The starting design is a 121-residue nanobody that lays its binding loops against a largely helical face of its target, an aminoglycoside phosphotransferase domain-containing protein from Anaerolineae. All structures and outcomes here come from computation, and none has been checked by experiment.

Target sequence: MSSLGRLPAQERQRLIRPLLDWLAQAGQQVDCQWGGWRITRVGGGGSNLLYRVTNSAHDLAIKFTLRDARDRAGREYAALCVLQEAGLAVAPEPILLDRTSYAQPVVVQTWLDGKVSATPPTSDADWRKLVQHFA

Starting nanobody: QVQLVESGGGLVQPGGSLRLSCAASGITLSDKFVGWYRQAPGKQRELVARSLTPPVTKYADSVKGRFTISRDNDKSTVYLQMNSLKPEDTAVYYCNIKGPEDYFDDDGGSWGQGTQVTVSS

Structure prediction before any mutation:
């Protein structure tokens, strides 16, 4: 099946944007429902927020992360994309990256227990380690 | 305003070589995927090569071992070295630069207007 992340940007935005807009303004509720989504704040503190959001069709992680000079969110999302294209990983599916619309960069991915936190690759050596798994 | 301008195309005999260049303005290359696509008459545009960093580089099976993508981030330029050219490599070649958010969107990112490569016996 094609992933949500493989849909045109317009369709990804239509599905996910209203939820992101609401989360960015609603504050840090522990557990609530909105717009057909069950929303649970799972982890994070300070400058990182992690939500699990579910409905009948989807089970997602939404991560508001620290904005830094090396674009941590972008590197994390790129790693998910590379892993998914390789077809070998049980890694979360990348859904959407938004680095500009909110106070914090946002990564949306499918929910997978134990897989929502990772240090993204930074150096060529880090990237080489990531892709060696598939050789 | 982002502009990508390809150059270096032309007519070449089978077995020959060409080096394509893509000059980018209004955009930085760091942490972005750079790529080359091609489209022959009557065919769908296809990925030729895409790279984030040297370890994260993908080539179409038809060009592996013959083509090499590279970049110079300081000069905002992307390259495609094409060796051992074959008539089936004849196409318009397009430069593409996209952030990770558009990784799976074949139409996403910024595009050049293309440069013609013709391999004729």
């Amino acid at each position: 099946m094609s992933s949500l992340g493989r849909l045109p940007a317009q369709e990804r935005q239509r599905l996910i944007r209203p939820l992101l807009d609401w989360l960015a303004q609603a504050g840090q509720q522990v557990d609530c429902q909105w717009g057909g989504w069950r929303i649970t704040r799972v982890g994070g503190g300070g400058s990182n927020l992690l939500y699990r959001v579910t409905n009948s069709a989807h089970d997602l992680a939404i991560k508001f992360t620290l904005r830094d000079a090396r674009d941590r969110a972008g590197r994390e999302y790129a790693a998910l994309c590379v892993l998914q294209e390789a077809g070998l990983a049980v890694a979360p599916e990348p859904i959407l990256l938004d680095r500009t619309s909110y106070a914090q960069p946002v990564v949306v991915q499918t929910w997978l227990d134990g897989k929502v936190s990772a240090t993204p690759p930074t150096s060529d050596a880090d990237w080489r380690k990531l892709v060696q798994h598939f050789a | 305003q982002v502009q990508l301008v390809e150059s270096g195309g032309g007519l070449v005999q089978p077995g020959g070589s060409l080096r394509l260049s893509c000059a980018a303005s209004g955009i930085t290359l760091s942490d972005k995927f750079v790529g080359w696509y091609r489209q022959a008459p009557g065919k769908q545009r296809e990925l030729v090569a895409r790279s984030l960093t040297p370890p994260v580089t993908k080539y179409a099976d038809s060009v592996k071992g013959r083509f090499t993508i590279s970049r110079d981030n300081d000069k905002s330029t992307v390259y495609l070295q094409m060796n051992s050219l074959k008539p089936e490599d004849t196409a318009v070649y397009y430069c593409n630069i996209k952030g990770p958010e558009d990784y799976f969107d074949d139409d996403g990112g910024s595009w050049g207007q293309g440069t013609q490569v013709t391999v004729s016996s």

Residues are numbered sequentially along each chain, without an antibody numbering scheme. The binder's CDR1 places Phe33 on target Ala78 and Val82. In CDR2, Arg50 and Lys58 form salt bridges with target Glu85, while Leu52, Pro55 and Val56 gather around target Trp127. CDR3 contributes Pro100, Glu101, Tyr103 and Phe104. Each candidate changes the best nanobody so far, called the reference, and is compared with it.

## Candidate 1

What do R50H and P54R do in CDR2? They are strongly disfavored by the calculation, which finds no reliable placement for the binder. Histidine is shorter than Arg50 and mostly uncharged, so it probably cannot keep the salt bridge to target Glu85. Pro54 only grazes target Asp124, but may shape the loop. Either change could be responsible.

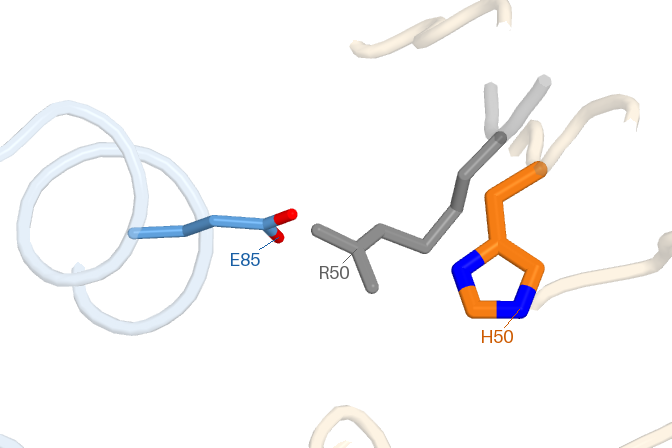
R50H is shown near target Glu85, with the old side chain gray, the new one orange and the target blue. Each close-up shows one of several predicted models, with close polar atoms joined by dashes; the text follows the consensus of the predictions, so the two can differ.

## Candidate 2

How do D31W, P55R and P100F fare together? The result is a large predicted loss, with no dependable pose. Binder Asp31 hardly reaches the target, whereas Pro55 rests on target Asp124, Trp127 and Arg128, and Pro100 on target Gly74, Tyr77, Ala78 and Leu97. Bulkier replacements may not fit where those compact rings sit.

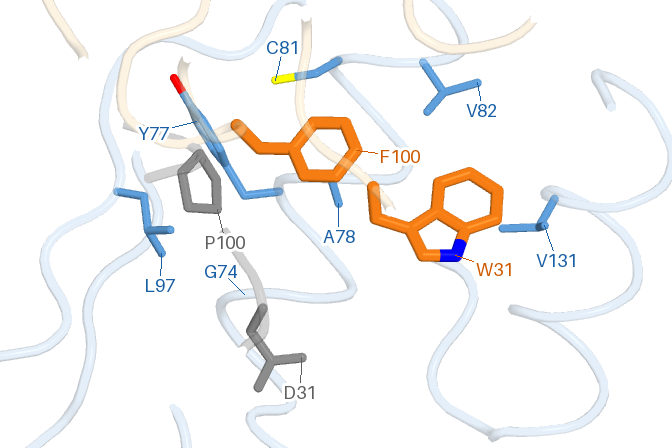
P100F and D31W appear with target residues including Tyr77, Ala78 and Leu97.

## Candidate 3

What about T53N with P100Q? The predicted effect is strongly negative, and the binder's position becomes uncertain. Thr53 only brushes target Asp124 and Trp127. Gln100 would put a flexible, polar side chain on the largely nonpolar patch around target Ala78, a plausible cost that this pair cannot isolate.

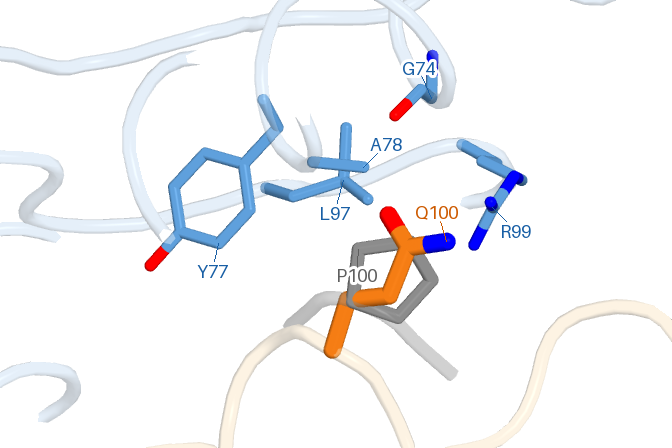
P100Q is drawn with target Gly74, Tyr77, Ala78, Leu97 and Arg99.

## Candidate 4

What follows from F33I, V56K and D105S? This candidate is predicted to bind far more weakly. Binder Phe33 and Val56 both touch target Val82, but neither replacement keeps a lasting contact, and position 105 has none before or after. The pose shifts, taking binder Leu52 off target Trp127 and bringing binder Asp31 near the like-charged target Asp71. A smaller side chain and a charged one may both cover this nonpolar surface poorly.

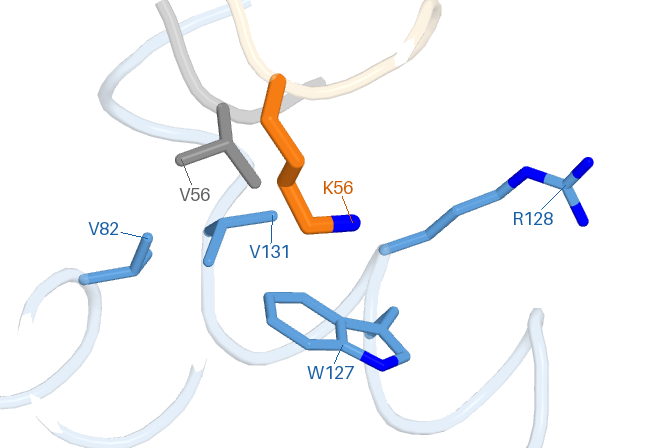
V56K is shown beside target Val82, Trp127, Arg128 and Val131.

## Candidate 5

How does the binder respond to V56L and F104L? The pair is predicted to be beneficial and becomes the reference. In CDR3, Phe104 lies against target Arg6, Cys81, Gln84 and Glu85, whereas Leu104 meets target Gly5, Arg12 and Ile95. In CDR2, Leu56 keeps target Val82 and trades Trp127 for Glu85 and Ala86.

The pose shifts too: binder Phe33 moves from target Val82 to Cys81, and binder Leu52 from target Trp127 to Glu85. This reseating may explain the gain, though neither change can claim it alone.

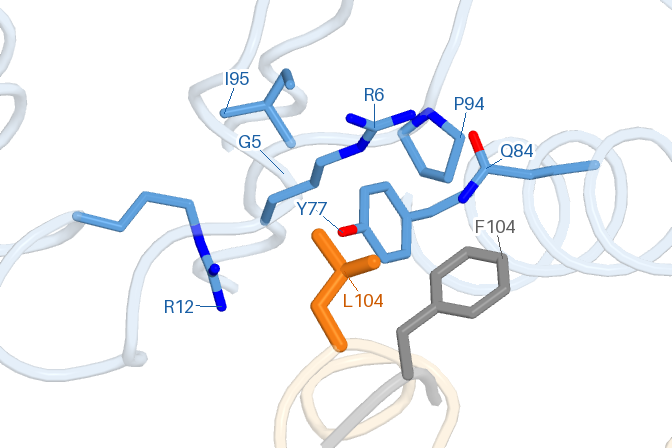
F104L appears among target residues including Gly5, Arg12, Gln84 and Ile95.

## Candidate 6

What does P54D do alone? It is predicted to be highly deleterious, leaving no trustworthy pose. Binder Pro54 has no persistent target contact in this reference, so lost contacts do not explain the result. Proline's restraint on the CDR2 backbone may be what matters.

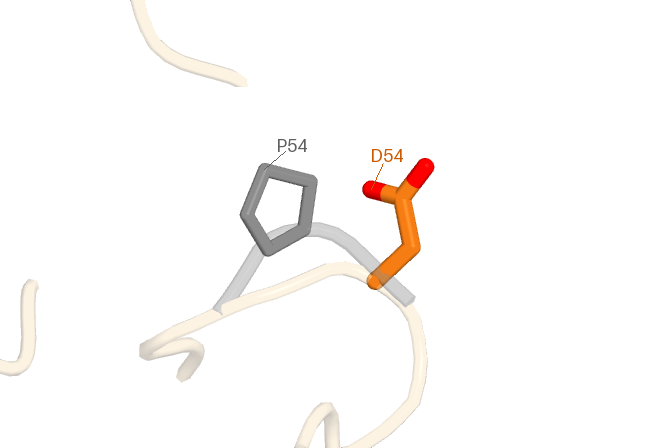
P54D is overlaid on the reference pose, with no target residue close enough to draw.

## Candidate 7

Where do R50H, K58N and E101S lead? They bring a large predicted loss, and the complex cannot be modelled with confidence. Binder Arg50 pairs with target Glu85, Lys58 hydrogen-bonds to that residue's backbone, and Glu101 pairs with target Arg99. Shorter, largely neutral replacements probably give up these links, although their separate costs are unknown.

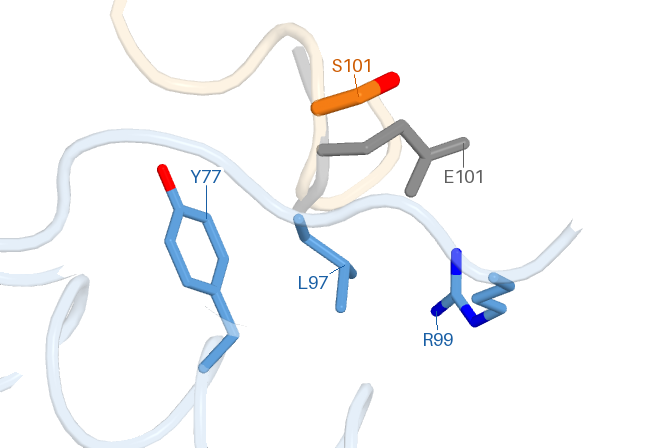
E101S is overlaid on the reference pose near target Tyr77, Leu97 and Arg99.

## Candidate 8

What is the effect of L104V? The calculation strongly disfavors it and yields no convincing pose. Binder Leu104 reaches target Gly5, Arg12 and Ile95. Valine is also nonpolar, but it is shorter and branches next to the backbone, which suggests that this position needs reach as well as hydrophobicity.

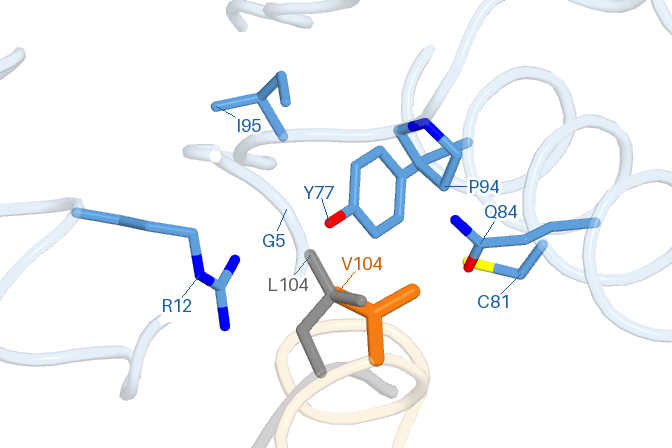
L104V is drawn with target residues including Gly5, Arg12 and Ile95.

## Candidate 9

How do Y103R and D105R play out in CDR3? Their predicted effect is sharply negative, with the binding arrangement unresolved. Binder Tyr103 lies on target Cys81 and Pro94 and hydrogen-bonds to Glu85, while binder Asp105 touches target Ala9. The changes remove an aromatic ring and add positive charge near target Arg6 and Arg12, and either could hurt.

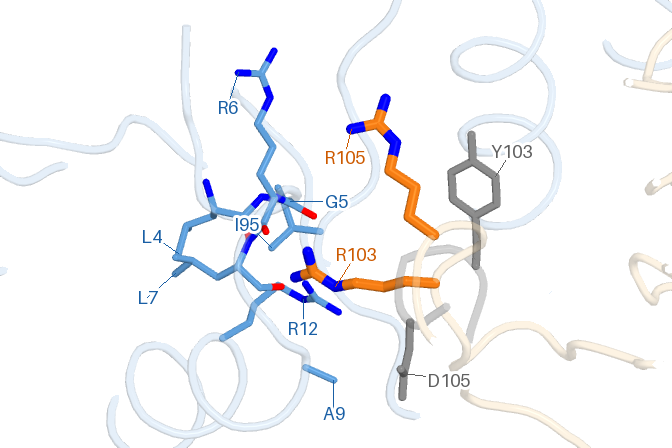
Y103R and D105R are overlaid on the reference pose near target Arg6, Ala9, Arg12 and Ile95.

## Candidate 10

What happens with P100S? It is predicted to be strongly deleterious, and no clear pose emerges. Binder Pro100 sits against target Ala78. Serine is small, so excess bulk is an unlikely explanation. More plausibly, CDR3 misses the ring's nonpolar surface or its hold on the backbone.

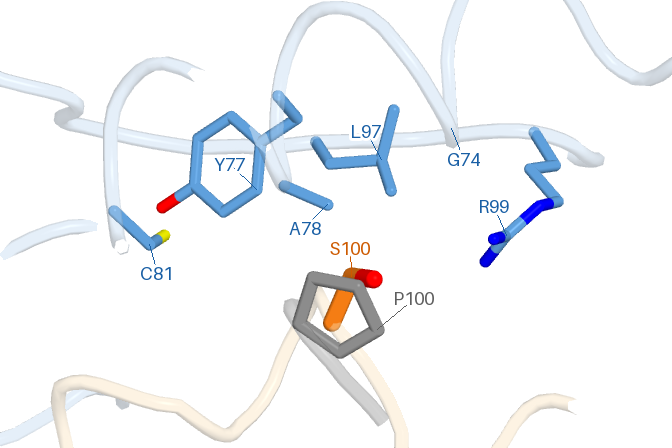
P100S is shown with target residues including Tyr77, Ala78 and Leu97.

## Candidate 11

And P55V, in CDR2? This change is favored by the calculation and is carried forward. Binder Pro55 has no lasting contact in the reference, whereas Val55 rests against target Arg128, and binder Thr53 now reaches target Val82. A compact nonpolar side chain can lie along arginine's hydrocarbon stem, and removing this proline may also let the loop settle closer.

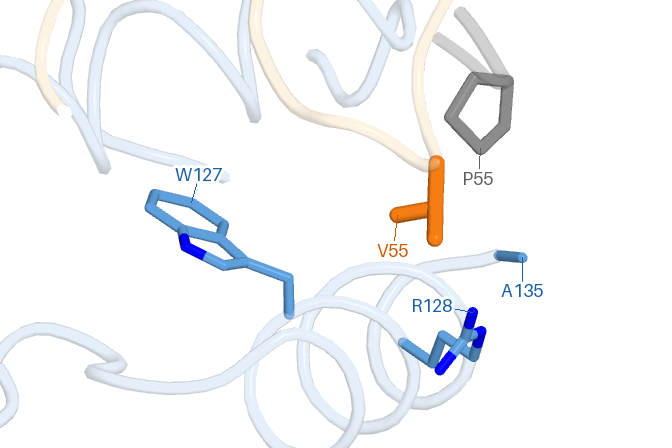
P55V appears beside target Trp127, Arg128 and Ala135.

## Candidate 12

What comes of P54A with Y103W? The calculation gives a large loss and cannot place the binder reliably. In this reference, binder Pro54 touches target Asp124, and Tyr103 still hydrogen-bonds to target Glu85. Tryptophan is aromatic but larger and lacks the hydroxyl, while alanine loosens the backbone. Since replacing Pro54 alone is already costly, the blame cannot simply fall on Trp103.

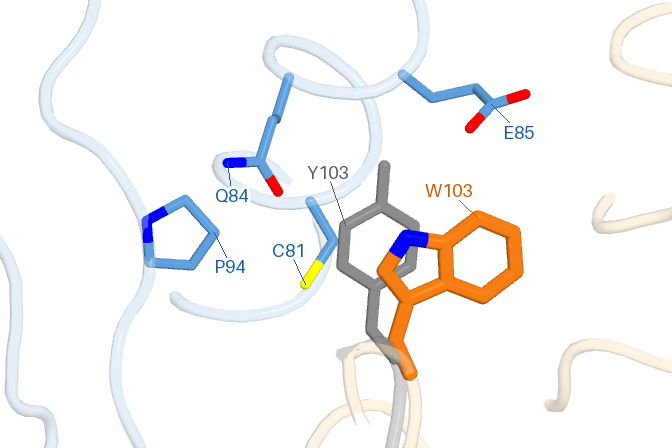
Y103W is drawn with target Cys81, Gln84, Glu85 and Pro94.

## Candidate 13

How do the neighboring changes L52T and T53M compare with the reference? They are predicted to weaken binding. Binder Leu52 covers target Cys81, Val82 and Glu85, but Thr52 retains only Glu85. Binder Thr53 meets target Val82 and Trp127, whereas Met53 merely skims Val82. Thinner nonpolar coverage of the helix is the likely cost.

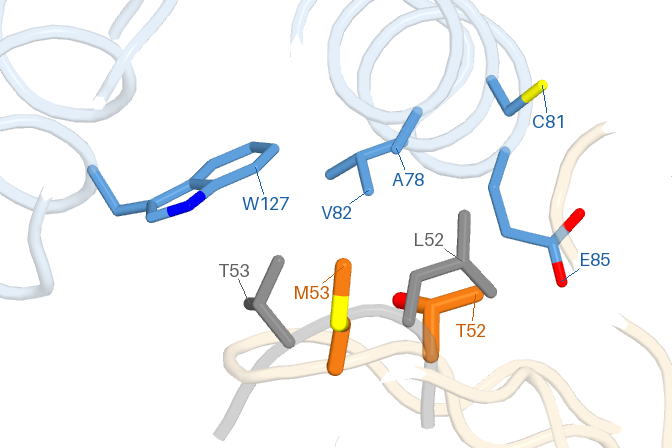
L52T and T53M are shown with target Ala78, Cys81, Val82, Glu85 and Trp127.

## Candidate 14

What do L56V, K58R and D107E bring? Together they give a predicted gain and become the reference. Binder position 56 returns to valine while keeping target Val82, Glu85 and Ala86, so those contacts do not require leucine. Binder Arg58 forms a salt bridge with target Glu85 in place of Lys58's hydrogen bond to its backbone. Position 107 stays clear of the target. The new charge pair is the likeliest contributor, but it is not tested alone.

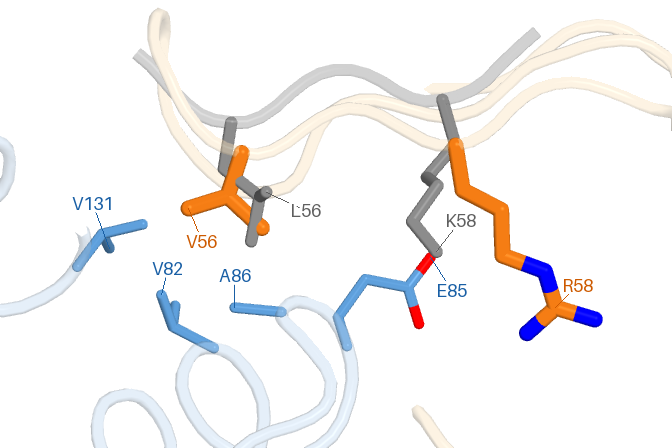
L56V and K58R appear with target Val82, Glu85, Ala86 and Val131.

## Candidate 15

How does P100V perform? It is predicted to bind much more weakly. Binder Val100 keeps target Ala78 and adds Tyr77, yet binder Phe33 loses target Ala78, and binder Leu52 loses target Cys81 and Glu85. Because both serine and nonpolar valine fare badly here, proline's particular shape seems to help seat the neighboring loops.

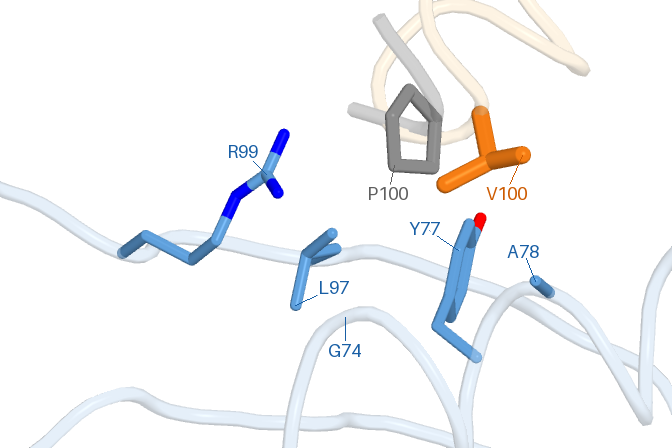
P100V is drawn with target Gly74, Tyr77, Ala78, Leu97 and Arg99.

## Candidate 16

What does E101P do next door? The predicted effect is heavily negative. Binder Glu101 lies on target Leu97 and forms a salt bridge with Arg99, whereas Pro101 offers only a backbone hydrogen bond to target Tyr77. The pose shifts, separating binder Phe33 from target Ala78 and binder Leu52 from target Cys81. New contacts near target Trp127 apparently do not offset the missing charge and stiffer backbone.

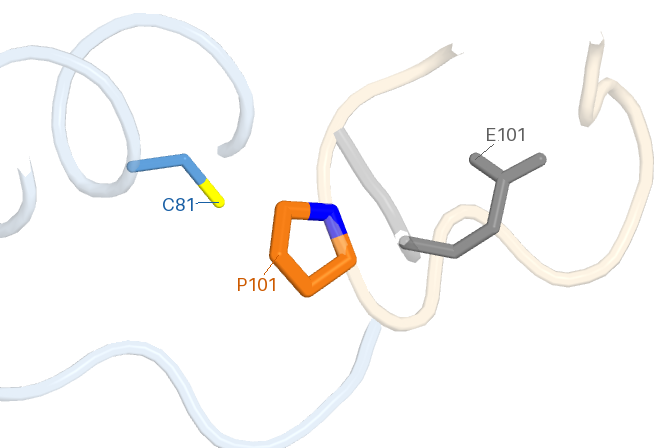
E101P is shown near target Cys81, with the old binder laid onto the new pose.

## Candidate 17

What results from R50N and L104R? The pair is predicted to be deleterious. Binder Asn50 scarcely reaches target Glu85, ending that salt bridge. Binder Arg104 leaves target Arg12 and Ile95, where leucine sits, and hydrogen-bonds to target Gln84, as binder Tyr103 now also does. These polar links seem not to repay the lost charge pairing and nonpolar contact.

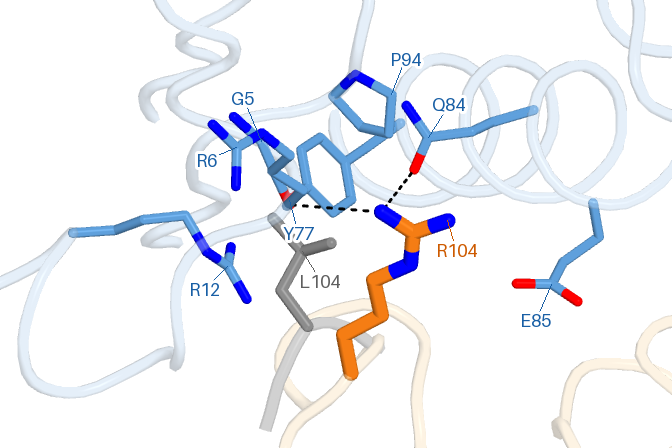
L104R appears among target residues including Arg12, Gln84 and Glu85.

## Candidate 18

How do R50L, V55F and D105L fare? They are strongly disfavored by the calculation. Binder Leu50 cannot form a salt bridge and only grazes target Glu85. Phe55 touches target Arg128 as valine does, adding no new partner. Leu105 brushes target Ala9 and Arg12, whereas Asp105 sits firmly on Ala9. The lost salt bridge is a reasonable suspect, though the effects cannot be separated.

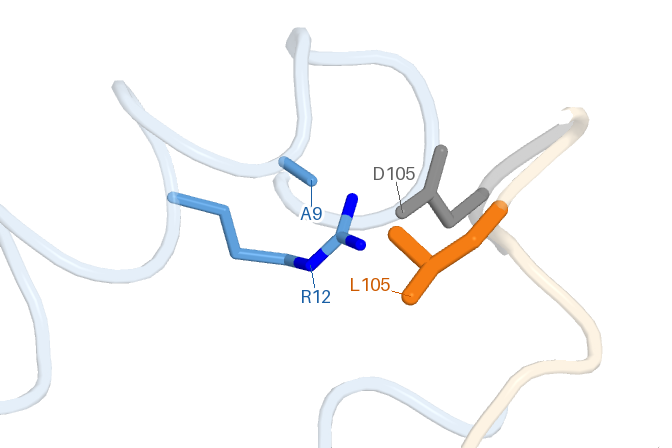
D105L is drawn beside target Ala9 and Arg12.

## The resulting design

Candidate 14 is the best overall, with a confidently modelled interface, and is predicted to bind much more tightly than the start. It carries P55V, K58R, F104L and D107E, with position 56 back at its original valine.

Final nanobody: QVQLVESGGGLVQPGGSLRLSCAASGITLSDKFVGWYRQAPGKQRELVARSLTPVVTRYADSVKGRFTISRDNDKSTVYLQMNSLKPEDTAVYYCNIKGPEDYLDDEGGSWGQGTQVTVSS

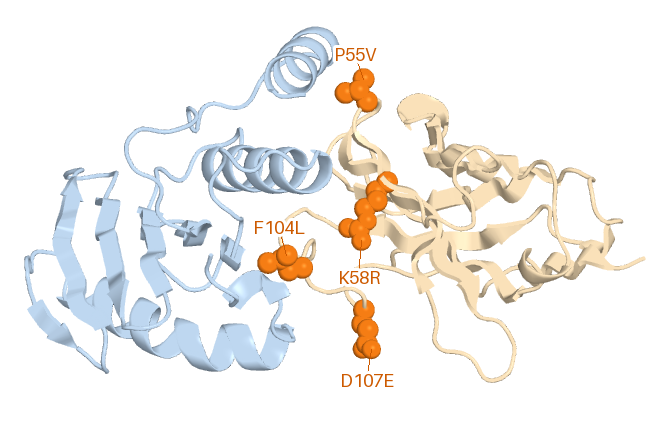
The final complex shows the target in pale blue and the binder in pale orange, with side chains that differ from the start as orange spheres.

## What this target wants

The predictions favor a binder centered on the target helix bearing Ala78, Cys81, Val82 and Glu85. Target Glu85 draws salt bridges from binder Arg50 and Arg58 and a hydrogen bond from Tyr103. Binder Phe33, Leu52, Thr53 and Val56 cover the adjoining nonpolar surface. Every candidate replacing Arg50 or Tyr103 is disfavored, though always alongside other changes.

Single changes give the clearest guidance. On the binder, they favor proline at 54 and 100, valine over proline at 55 against target Arg128, glutamate at 101 facing target Arg99, and leucine over valine at 104 against target Arg12 and Ile95.

The calculations argue against removing those salt bridges, shortening Leu104, or exchanging the helix's nonpolar cover for polar side chains. They also caution against treating a proline with few contacts as free to change, since it may hold the loop that positions the other residues.